The target is a tail assembly chaperone from an unclassified Rhodanobacter.

Target sequence: MAGAGFHHHADIEARMLTTDTTSDTFTRTVKVRFATESGGFREGDFKASFRRITKERLDEFLDDEAGYTQSEVLDEVLTGVSGIGQKGEDGKIEELPPADQLKWVRNSIECCNAAFRDFFEAMRQDNGAEKTSKKRR

Starting nanobody, numbered sequentially: QVKLEESGGGLVQAGGSLRLSCAASGRTDFLFKMGWFRQTPGKERELVAAIFLYLDETHYADSVKGRFTISRDNAKSTVYLQMNSLKPEDTAVYYCAARNSLNAVTYWGPGTQVTVSS

All structures and binding outcomes here are computed predictions, not measurements.

What is the predicted effect of changing the binder's F to H at position 32 and Y to R at position 54? F32 in CDR1 rests against target L62, F116 and F120, and Y54 in CDR2 against target F116, R117 and F120.

Result: Greatly reduced predicted binding, with no reliable pose. This largely hydrophobic patch probably disfavors polar replacements, though neither substitution is tested alone.

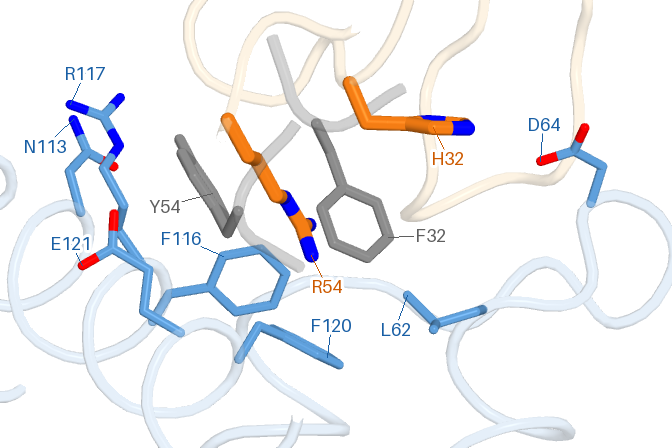
Binder F32 to H and Y54 to R near target F116 and F120, with old side chains gray, new ones orange and target residues blue. The close-ups each come from a single predicted structure, whose polar contacts are dashed; the text follows the consensus of the predictions, so the two can differ.

Which way does modelled binding move with F to N at position 30, D to G at 56 and S to T at 101? Binder F30 touches target N113, D56 pairs with target R124, and S101 grazes target Q70.

Result: Sharply downward in the prediction. No placement is dependable, and the three effects cannot be separated.

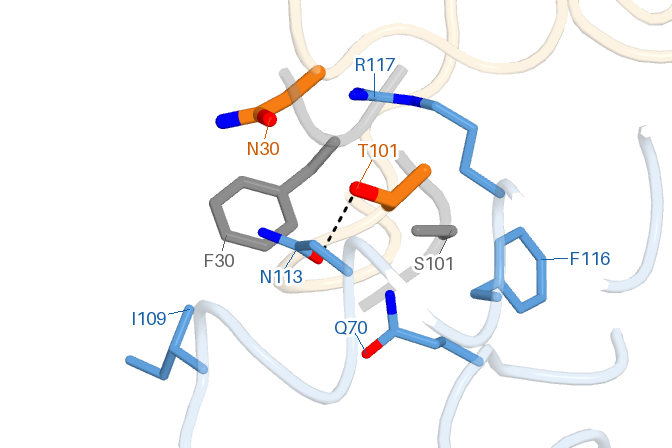
Binder F30 to N and S101 to T near target Q70, I109 and N113.

Is a mutant with F to D at position 52 predicted to outcompete the parent, the best design so far? This CDR2 ring lies against target L62.

Result: No, it is expected to lose badly and finds no convincing pose. A carboxylate is probably a poor partner for leucine's nonpolar side chain.

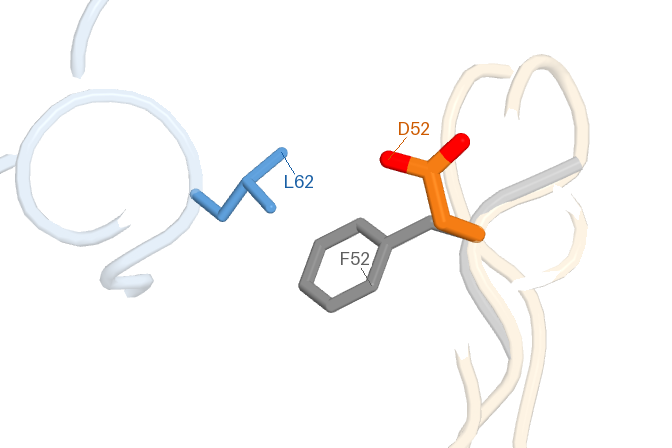
Binder F52 to D beside target L62, on the parent's pose.

Is a colleague right that D to G at position 56 with E to R at 57 weakens computed binding? Binder D56 pairs with target R124 but sits near target D126, while binder E57 faces another acid, target D59.

Result: No, predicted binding is stronger, and this mutant becomes the parent. R57 forms a salt bridge with target D59, while G56 only brushes target R124. The pose shifts: Y54 gains a backbone hydrogen bond to target R124, and L55 trades target L62 and F120 for L58. Relieving charge repulsion plausibly helps, and either substitution may contribute.

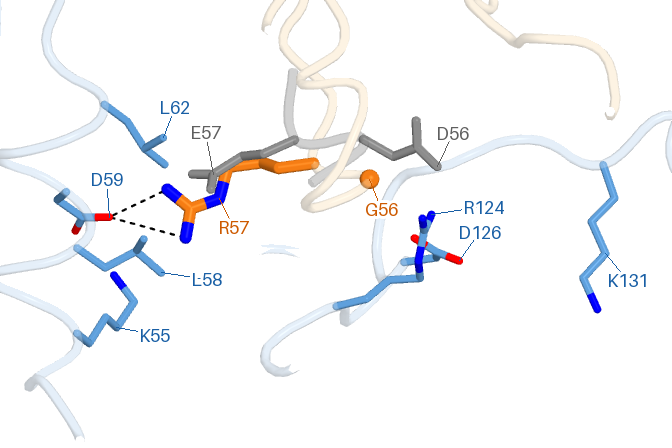
Binder D56 to G and E57 to R near target D59, R124 and D126.

Claim: T in place of F at position 32, which contacts target L62, F116 and F120, is predicted to make a better binder. Agree or disagree?

Result: Disagree; modelled binding is far worse, and the pose is uncertain. Threonine is probably too small and polar to cover this hydrophobic cluster.

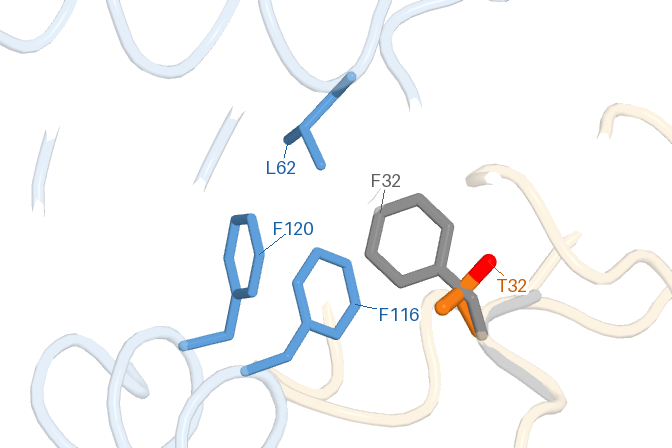
Binder F32 to T near target L62, F116 and F120, on the parent's pose.

Which is predicted to bind more tightly, the parent or a mutant with F to Y at position 52, L to V at 55 and A to G at 104? F52 touches target L62, L55 touches target L58 and M123, and A104 has no consistent partner.

Result: The parent, by prediction. Y52 hydrogen-bonds to the target's L62 backbone, and V55 and R57 to target Q125. However, binder D29, Y54 and S101 lose backbone hydrogen bonds, which may outweigh those gains.

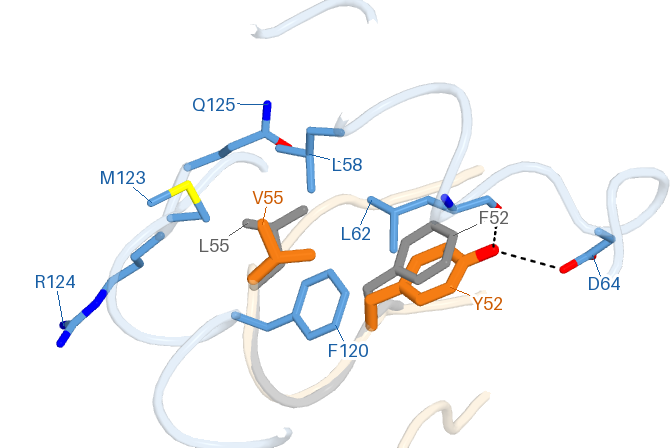
Binder F52 to Y and L55 to V near target L62, M123 and Q125.

What does V to K at position 105 do to modelled binding? This CDR3 valine makes no lasting target contact.

Result: Predicted binding is enhanced, and the substitution is kept. K105 also lacks a steady partner, but neighboring A104 now meets target G67. The benefit may be indirect, through loop positioning.

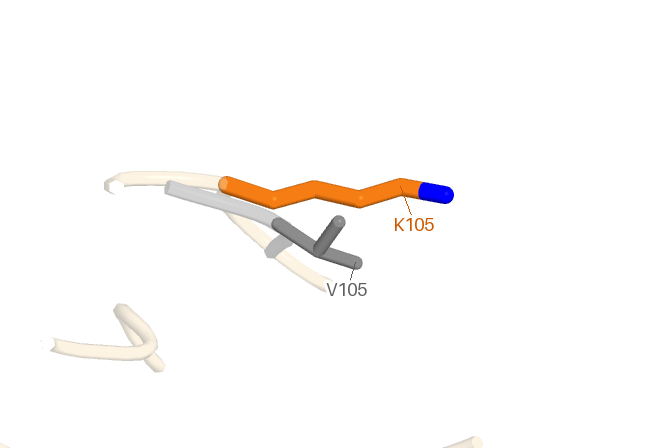
Binder V105 to K, with no target residue close enough to draw.

In which direction does R to G at position 57 move predicted binding? The arginine forms a salt bridge with target D59.

Result: Steeply downward in the model, leaving no trustworthy pose. Losing the bridge probably matters, but the starting design docks without it, so consecutive glycines may also loosen CDR2.

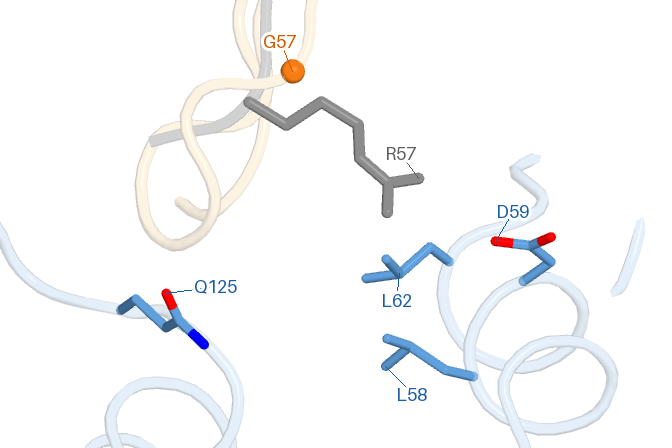
Binder R57 to G near target L58, D59 and L62.

Would a mutant with Y to K at position 54 be expected to outcompete the parent? Y54 lies against target F116 and R117 and makes a backbone hydrogen bond to target R124.

Result: No, it is predicted to lose heavily, without a settled pose. Lysine lacks the flat ring and may be repelled by the target's arginines.

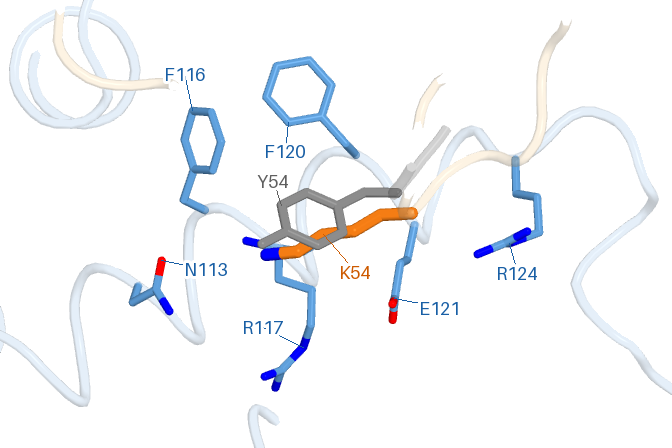
Binder Y54 to K near target F116, R117 and R124, on the parent's pose.

Is it true that Y to F at position 54, L to P at 55 and S to N at 101 weaken predicted binding? Y54 contacts target F116, R117 and R124, and L55 target L58 and M123. S101 hydrogen-bonds to target Q70 and touches target F116.

Result: Yes, computed binding is far weaker, with no clear placement. Proline may distort CDR2, or asparagine may crowd the serine's site; neither is isolated.

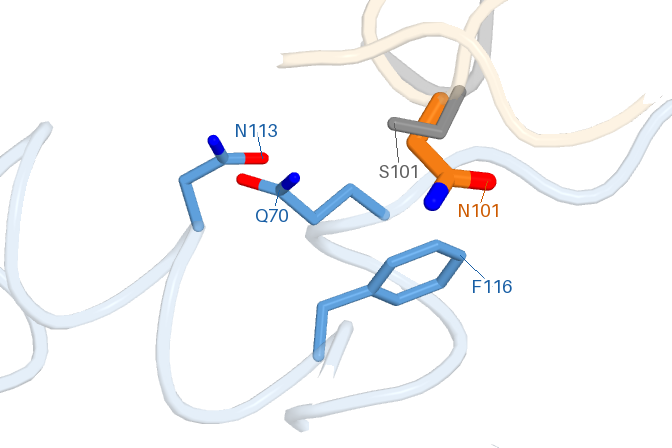
Binder S101 to N near target Q70 and F116, on the parent's pose.

Claim: F to Y at position 52 with T to Y at 106 improves modelled binding. F52 touches target L62, while T106 has no regular contact. Agree or disagree?

Result: Disagree; predicted binding is about equal, so the parent stays. Y52 adds a hydrogen bond to the target's L62 backbone. Y106 packs against and hydrogen-bonds to target D64, but binder R99 loses its packing and hydrogen bond there. Gains and losses may cancel.

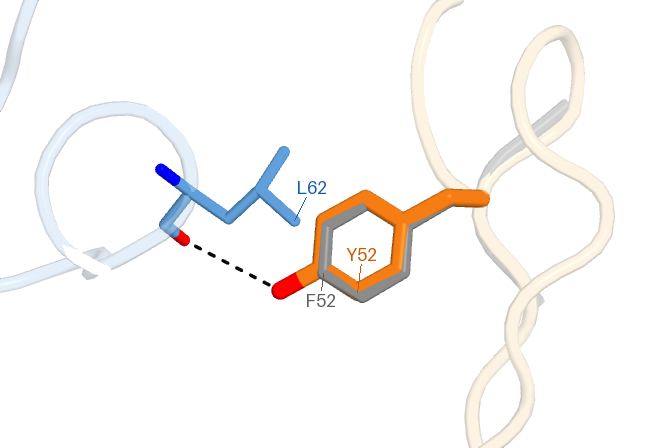
Binder F52 to Y beside target L62.

Which is expected to hold the target more tightly, the parent or a mutant with D to F at position 29 and G to S at 56? D29 makes a backbone hydrogen bond to target N113, and G56 skims target R124.

Result: The parent, by a wide predicted margin. The mutant docks unreliably, perhaps because added bulk disturbs one or both loops.

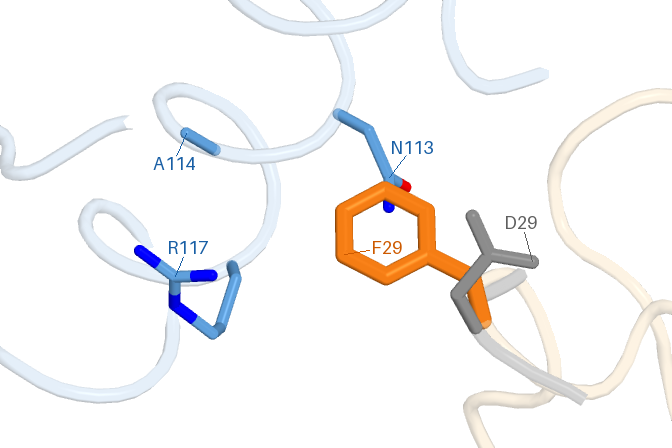
Binder D29 to F near target N113 and R117, on the parent's pose.

What follows from D to Y at position 29, R to I at 57 and R to K at 99? D29 bonds to target N113 and R57 to target D59. R99 grips target D64 through a salt bridge, packing and a hydrogen bond.

Result: Much reduced predicted binding, with no credible pose. Isoleucine cannot keep the bridge to target D59, though the other substitutions may also hurt.

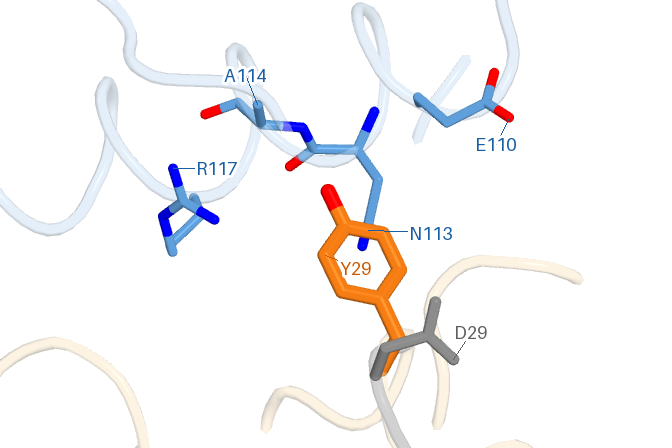
Binder D29 to Y near target E110, N113 and R117, on the parent's pose.

Where does computed binding go with N to D at position 100, N to T at 103 and T to Y at 106? Of these CDR3 residues, N103 grazes target T69 and the others have no stable contact.

Result: Upward in the prediction, and all three substitutions carry forward. Contacts at positions 100 and 103 are unchanged. Y106 packs against and hydrogen-bonds to target D64, this time with binder R99's contacts intact. That may explain the gain, but Y106 is not tested alone.

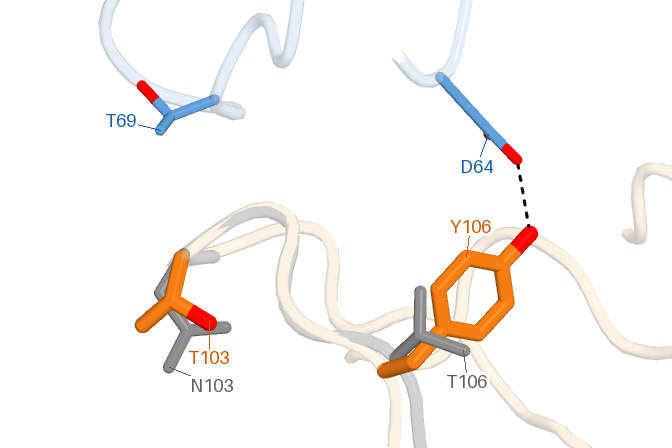
Binder T106 to Y and N103 to T near target D64 and T69.

Would a mutant with Y to D at position 54 be expected to outcompete the parent? The tyrosine still contacts target F116, R117 and R124.

Result: No, it is predicted to fall far behind, with its pose unresolved. Since both lysine and aspartate fare badly, ring packing probably matters more than charge here.

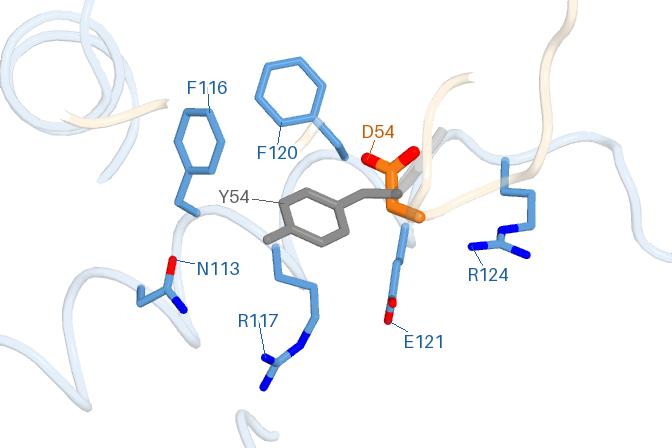
Binder Y54 to D near target F116, R117 and R124, on the parent's pose.

Is a colleague right that predicted binding is poorer with A to Q at position 104? The alanine sits against target G67.

Result: Yes, modelled binding is weaker, and alanine stays. Q104 keeps that contact and adds packing and a hydrogen bond with target Y68, but binder Y106 stops packing against target D64. The longer side chain may unsettle a more valuable contact.

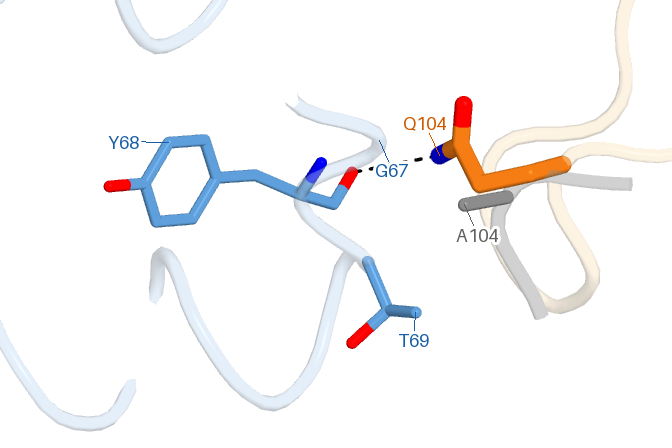
Binder A104 to Q near target G67, Y68 and T69.

Which design is best overall? It carries G56, R57, D100, T103, K105 and Y106, and is predicted to bind far better than the start, with moderate confidence in its interface.

Final sequence: QVKLEESGGGLVQAGGSLRLSCAASGRTDFLFKMGWFRQTPGKERELVAAIFLYLGRTHYADSVKGRFTISRDNAKSTVYLQMNSLKPEDTAVYYCAARDSLTAKYYWGPGTQVTVSS

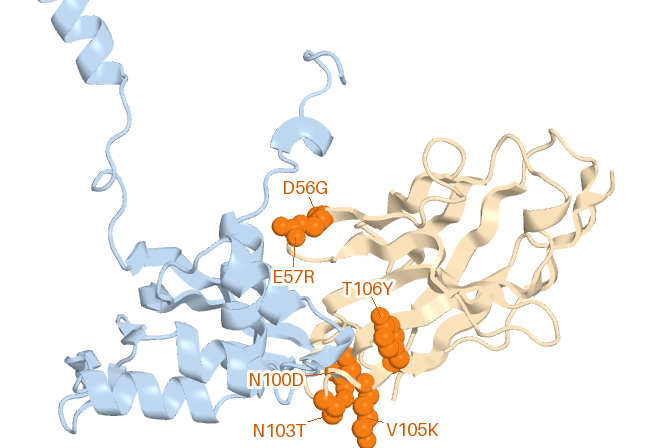
The final complex, with the target pale blue, the binder pale orange and changed side chains as orange spheres.

What does this target want from a binder? The predictions favor aromatic rings at binder positions 32, 52 and 54, covering the helical surface around target L62 and F116. They favor positive side chains opposite the target's acids: binder R57 at target D59, and binder K33 and R99 at target D64, with binder Y106 alongside. Small CDR3 residues appear to suit their sites, S101 at target Q70 and A104 at target G67, and lysine is preferred to valine at binder position 105.

The predictions disfavor charged or small polar replacements for the three rings, glycine at 57 beside G56, and glutamine at 104. Extra hydrogen bonds bring no predicted benefit in the mutants that give up established contacts.